# Tuning a nanobody against a DUF7344 protein

Our target was a DUF7344 domain-containing protein from Natronolimnobius.

Target sequence: MHPETIDRTYKLLSNACRRQLLYLLLESEQWTVDTLARRLTAWEQETPAPAVTESETKQVKATLVHTHLPRLADHGAIEYDADREAVAPGSRFDEVCSFVDRARAVELGGSTSTQASSGELTS

Starting nanobody, numbered sequentially along the chain: QVQLQESGGGLVQPGGSLRLSCAASGSTSEILSMGWYRQAPGKQRELVAAIISKRIAKYADSVKGRFTISRDNAKNTVYLQMNSLKPEDTAVYYCTARQLGSFEKYWGQGTQVTVSS

Backbone model:
């Protein structure tokens, strides 16, 4: 892997929201922007996803659509169809996830929080 | 279009083993994910195992440690090695695939696995 490619990958992964998004794609291959925004809002607020309102997801959804999803798609980490509002792993998803394995173990494994977050989604 | 062909199903005693295979044919460039779902009579179809983005293996909790998924990317073929089979593993097993540029899965016709003494 060329040094410039490694640098771009680390820049992509230097944002916690983008890392969390990749973790969600490891749980399920297919997402809508609305369901991603809800789950990311829940993560950000440390609140169960069913308790998150549409108004609370509005800012997170805007940031997803305008910033995070385009950057992830440009890298090849995800596929993003804006018209369908659909998101799935892209051709370079496994490469990007291999760079994040240590962070994922710390961020998800270090969360020994309540049972409320376990079993939330396996679709 | 992608066509999926399963093989390797059958009747086996509890504790036994089977190996399922599924080959993709047709327009098979850039198949990113391949996997297996199963459906028992009267139950909903459920994920068994999948290889996401060519390498990342994922398993249902009920089969972890007993089943192993593998993929030959050159042949566009996915395998499911099923060990320590139990009666509750009895189901029709369906192969699935997702291709780059598609957000919907292709499905095979299914192969019956029956675990009975």

Every structure and binding change here was predicted by computer, and none was measured at the bench.

## 1. S53N

We began with S53N in the binder's CDR2, and its predicted binding fell far behind that of the reference, our best design so far and at this point the starting one. The serine had hydrogen-bonded to the backbone of target G90 and D94 and nestled against F93 and D94, where a loop meets a helix. Asparagine can also donate hydrogen bonds but needs more room. The variant could not be placed reliably, so the cause stayed unclear.

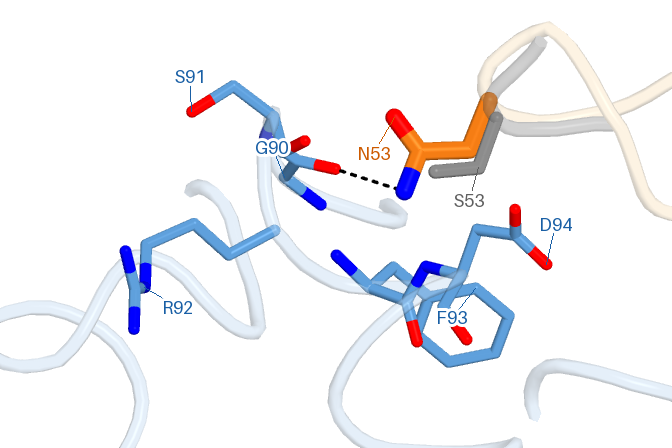
S53N near target G90 and D94, with the old side chain gray, the new one orange and target residues blue. Each close-up shows one of several predicted models, with close polar atoms joined by dashes; the text goes by what most predictions agree on, which may be fewer bonds.

## 2. S53N, E104D

With S53N and E104D together, recognition of the target was expected to deteriorate sharply. In CDR3, the binder's E104 had formed a salt bridge with target R84, and aspartate offers the same charge with less reach. No dependable complex emerged, but S53N alone had fared similarly, so we could not blame E104D.

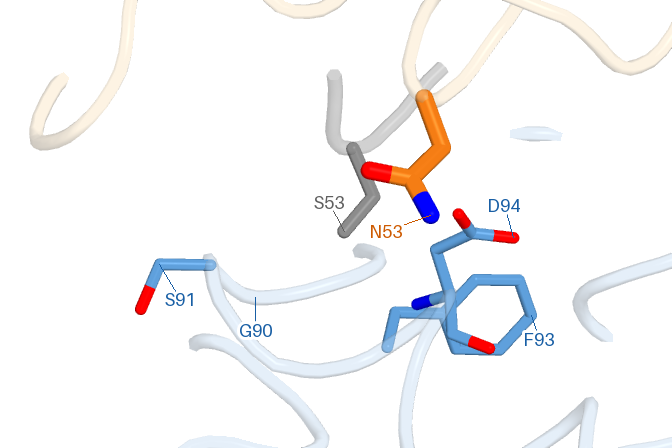
S53N beside target G90, S91, F93 and D94.

## 3. G101D

Judged against the reference, the G101D variant's modelled hold was far looser. This CDR3 glycine had hydrogen-bonded through its backbone to target E79, on a strand. The new arrangement was uncertain, but aspartate could plausibly repel that glutamate or restrict a backbone shape that glycine allows.

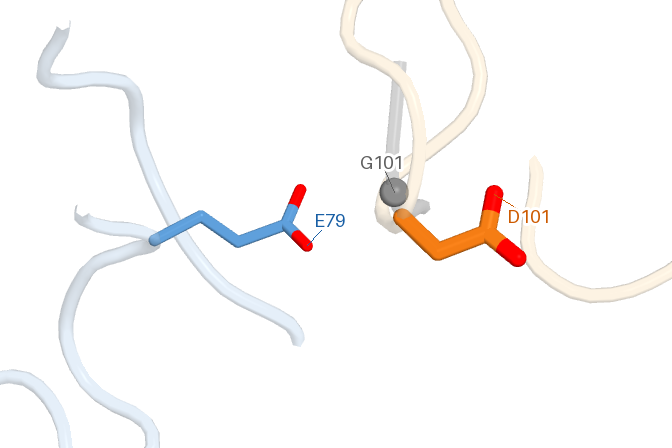
G101D near target E79, overlaid on the reference pose.

## 4. E30D, I52V, S53K, R55W

Once E30D, I52V, S53K and R55W were introduced, the nanobody became a much weaker binder in the prediction, with no settled position. Its E30 had only grazed target S91, whereas I52 had lain against E29, P89 and F93, and R55 had paired with D94. Valine trimmed the hydrophobic side chain, lysine replaced the small hydrogen-bonding serine, and tryptophan removed a positive charge. Any of these might have hurt.

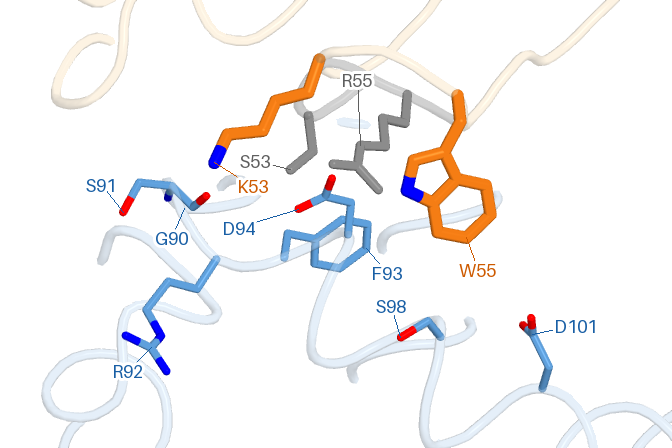
R55W and S53K near target G90, F93 and D94, overlaid on the reference pose.

## 5. I56V, R98Y, S102N, F103Y

After I56V, R98Y, S102N and F103Y, computed binding moved steeply downward and the docking became unreliable. The binder's I56 had touched target L26, F93 and D94, while S102 had only brushed E79. Its R98 had made salt bridges to E29 and E79, which tyrosine cannot do. Its F103 had spread across the strand residues E79 to D81 and A86 to A88, where an added hydroxyl might not fit. We could not separate these effects.

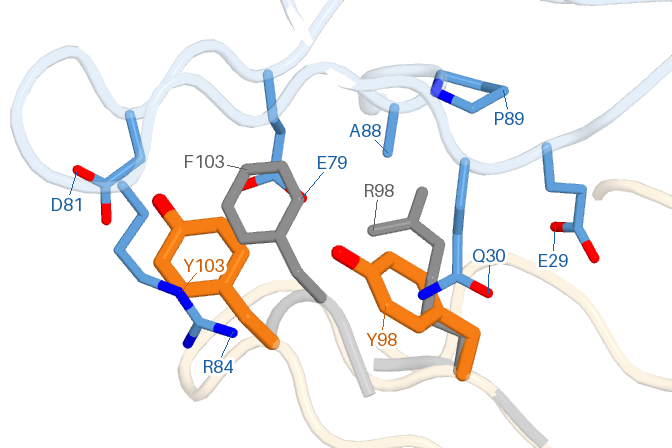
F103Y and R98Y near target E29, E79, D81 and A88, overlaid on the reference pose.

## 6. S33R, I56T, G101S, S102G

For the variant with S33R, I56T, G101S and S102G, we expected binding far weaker than the reference's. In CDR1, the binder's S33 had hydrogen-bonded to target E29, and arginine is much longer. Threonine brought polarity beside target L26 and F93, and the other substitutions shifted the flexible glycine along CDR3, beside E79. Without a trustworthy structure, no single culprit stood out.

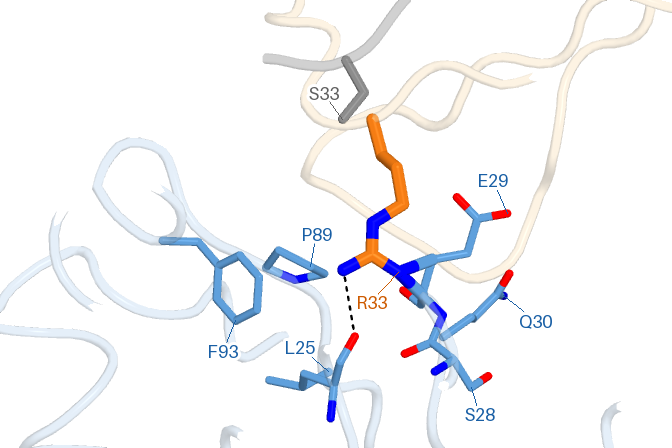
S33R near target S28, E29, P89 and F93.

## 7. L32I, I52F, Q99G, F103Y

With L32I, I52F, Q99G and F103Y, predicted binding trailed the reference badly. The binder's L32 had rested on target G90 and S91, and Q99 had skimmed E79. Both I52F and F103Y enlarged side chains already in close contact with the target, so crowding was conceivable, but the placement was too doubtful to tell.

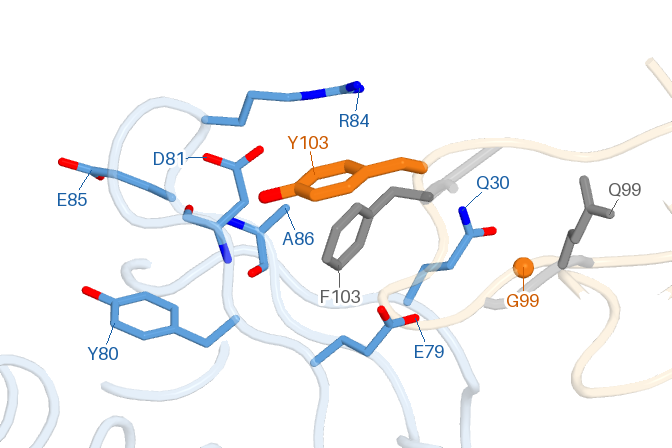
F103Y and Q99G near target E79, D81 and A86, overlaid on the reference pose.

## 8. S33R

With S33R by itself, recognition was predicted to deteriorate greatly. You might expect arginine to pair well with target E29, yet no convincing complex formed. Serine had already been close enough to hydrogen-bond there, so the position probably lacked room for a long side chain.

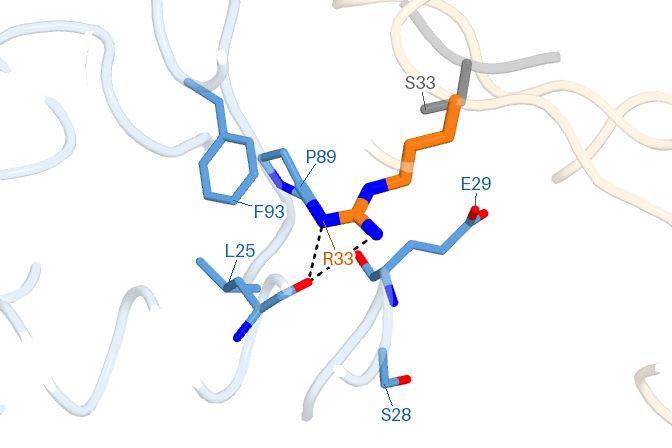
S33R among target L25, S28, E29, P89 and F93.

## 9. S33T, S53N, L100R, S102N

Judged against the reference, the variant with S33T, S53N, L100R and S102N had a firmer predicted hold. The binder's N53 kept the hydrogen bonds to the backbone of target G90 and D94. T33 only grazed E29, losing serine's hydrogen bond, R100 touched E79 more lightly than leucine had, and N102 made no lasting contact.

Elsewhere, the binder's K54 backbone gained a hydrogen bond to target D94 and K105 a salt bridge to E29, while the R55–D94 bridge and the I52–E29 contact disappeared. Notice that S53N had done badly alone, so its effect apparently depended on its companions. We carried all four forward as the new reference.

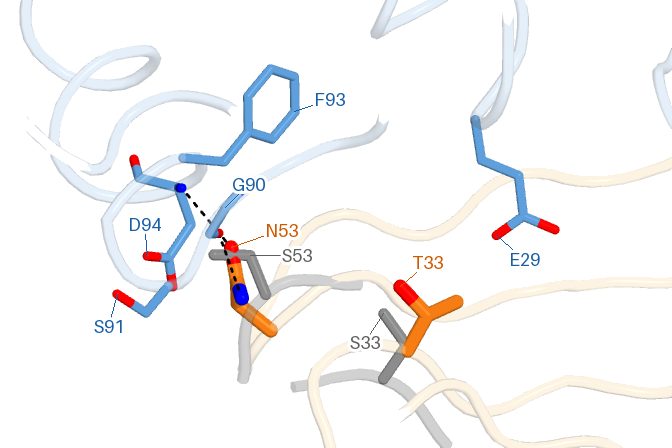
S53N and S33T with target E29, G90, F93 and D94.

## 10. N53M, K58Y

Once N53M and K58Y were introduced, the nanobody was modelled as a far weaker binder, with no clear docking position. Methionine cannot supply asparagine's hydrogen bonds to the target backbone, which offered one explanation. But tyrosine also replaced a CDR2 lysine that had bonded to the backbone of target E27 and touched L121.

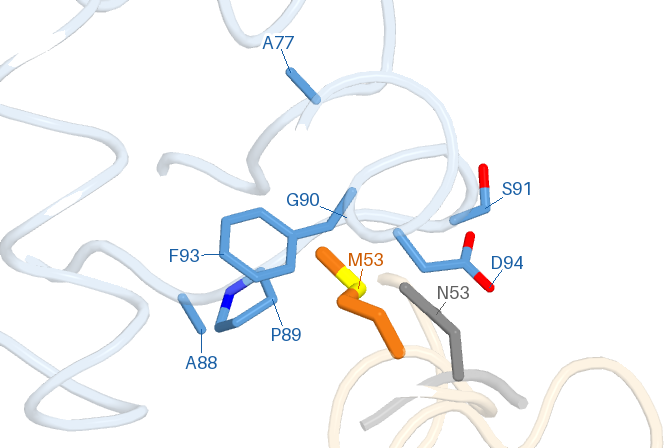
N53M near target G90, F93 and D94, overlaid on the reference pose.

## 11. L32H, F103G

After L32H and F103G, predicted binding dropped a long way. Histidine put a polar ring where leucine had met target G90 and S91, and glycine removed the aromatic ring covering the target's strands. Losing that broad contact seemed the likelier cause, though the complex was too uncertain to confirm it.

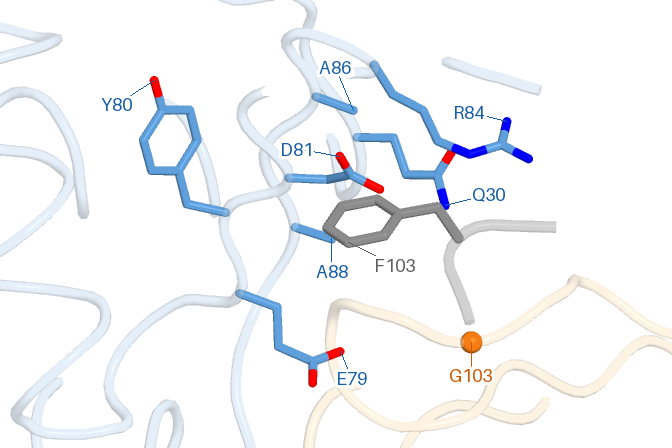
F103G near target E79, Y80, D81 and A88, overlaid on the reference pose.

## 12. Y59E, R98K, G101E, F103E

For Y59E, R98K, G101E and F103E together, we expected binding far below the reference's, and no reliable placement appeared. The binder's Y59 had made no persistent contact. Lysine kept R98's charge but perhaps not its reach to target E79 and the P89 backbone. The glutamates at 101 and 103 put negative charge where the binder had met E79 and D81, suggesting repulsion.

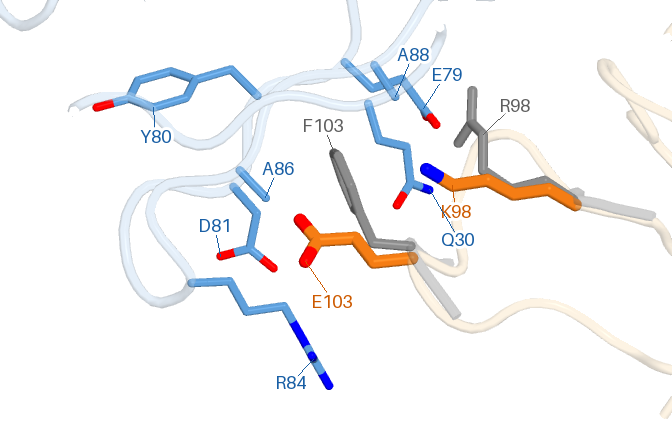
F103E and R98K near target E79, D81 and A88, overlaid on the reference pose.

## 13. T33A, R100L, E104Q, K105L

With T33A, R100L, E104Q and K105L, computed binding trailed that of the reference. The binder's A33 still brushed target E29, and L100 made fuller contact with E79 and S91. However, the neutral residues at 104 and 105 gave up the salt bridges to R84 and E29, and N53 and K54 lost their hydrogen bonds at G90 and D94. Binder R55 found target C97 and D101, but the lost polar contacts presumably mattered more.

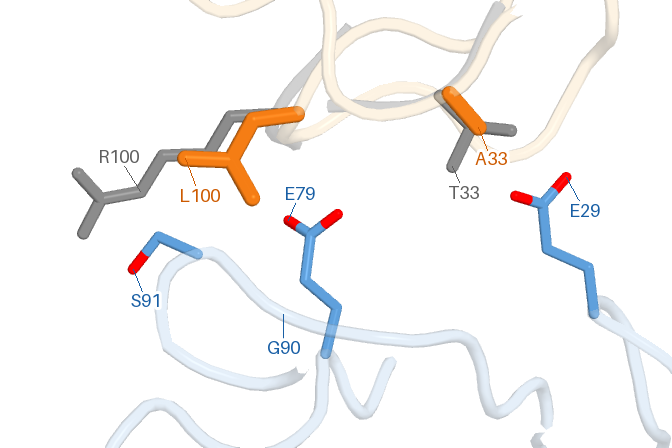
R100L and T33A with target E29, E79, G90 and S91.

## 14. R100Y

With R100Y, recognition was expected to deteriorate severely, and the binder's position became uncertain. Arginine had only skimmed target E79 and S91, so those contacts hardly explained the drop. Since leucine had also been accommodated here, a rigid ring may have been the difficulty, more than the lost charge.

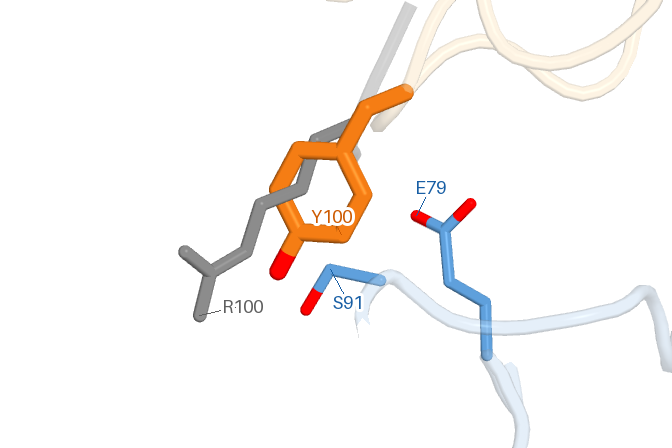
R100Y beside target E79 and S91.

## 15. L32I

Judged against the reference, the L32I variant's predicted hold was firmer. Isoleucine rested on target G90 and S91 just as leucine had, and the binder's K105 even lost its bridge to E29, so the contacts did not explain the gain. Branching nearer the backbone may have suited this CDR1 position. This variant became the reference.

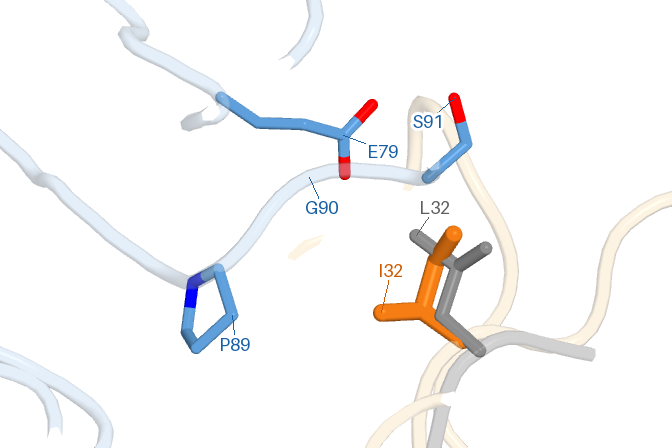
L32I with target E79, P89, G90 and S91.

## 16. I51F, K58I

Once I51F and K58I were introduced, the nanobody became a tighter binder in the model, and its pose shifted. Binder position 51 made no regular target contact before or after. I58 traded lysine's hydrogen bond to target E27 for a nonpolar fit against L26, S28 and E29.

The binder's framework residue Y37 now hydrogen-bonded to E29, K105 regained its bridge there, and R98 met A88. Meanwhile, I56 left L26 and K54 lost its bond to D94. Either substitution could have driven the shift, and we kept both in the new reference.

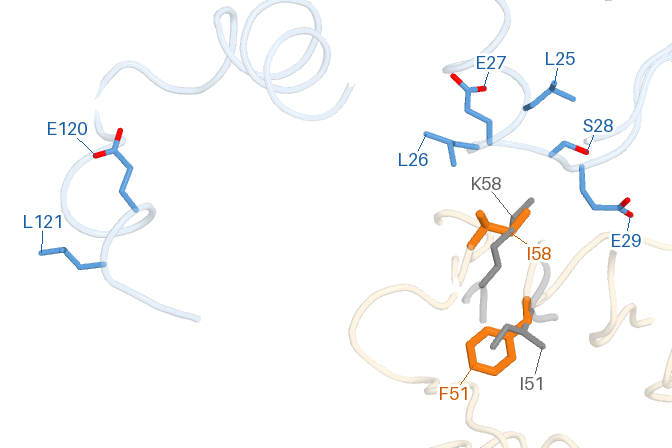
K58I and I51F with target L26, E27, S28 and E29.

## 17. I32V, I56Y, F103D, E104I

After I32V, I56Y, F103D and E104I, computed binding moved far downward, leaving no credible complex. Valine shortened the side chain facing target G90 and S91, while tyrosine added bulk against F93, D94 and C97. Aspartate replaced the ring near acidic E79 and D81, and I104 could not pair with R84. Each was a plausible liability.

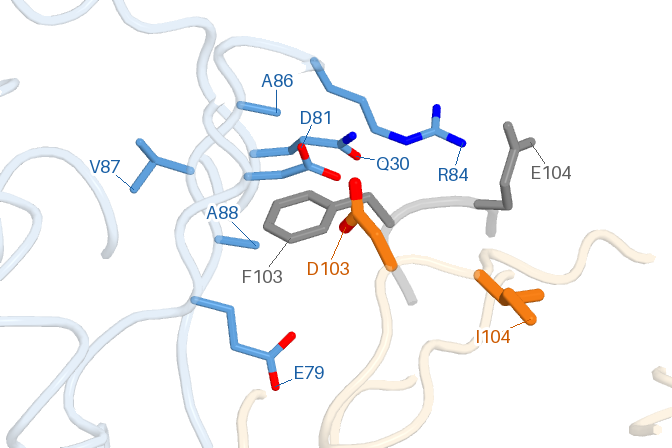
F103D and E104I near target E79, D81 and R84, overlaid on the reference pose.

## What the target favored

The best design was variant 16, carrying L32I, S33T, I51F, S53N, K58I, L100R and S102N. It had a confidently modelled interface and was predicted to bind far better than the starting nanobody.

Final sequence: QVQLQESGGGLVQPGGSLRLSCAASGSTSEIITMGWYRQAPGKQRELVAAFINKRIAIYADSVKGRFTISRDNAKNTVYLQMNSLKPEDTAVYYCTARQRGNFEKYWGQGTQVTVSS

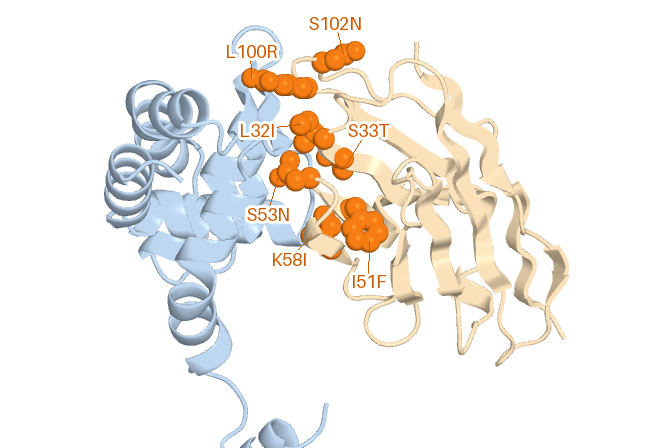
The final complex, with the target pale blue, the binder pale orange and side chains differing from the start as orange spheres.

So what did the predictions favor? They favored aliphatic side chains in CDR1 and CDR2: binder I32 against target G90 and S91, I52 against P89 and F93, I56 on the helix at F93, D94 and C97, and I58 beside L26. Position 33 suited a small residue. Position 53 suited a compact hydrogen-bond donor to the target backbone, with asparagine favored only alongside other substitutions.

Across the target's strands, the favored binder kept phenylalanine at 103 and glycine at 101. Around these sat complementary charges: binder R55 with target D94, R98 with E79, E104 with R84, and K105 with E29, which Y37 also engaged.

The clearest things to avoid, each tested alone, were arginine at binder position 33, tyrosine at 100 and aspartate at 101. Replacing F103 or neutralizing the charged partners also went with weaker predicted binding, though always in combination with other substitutions.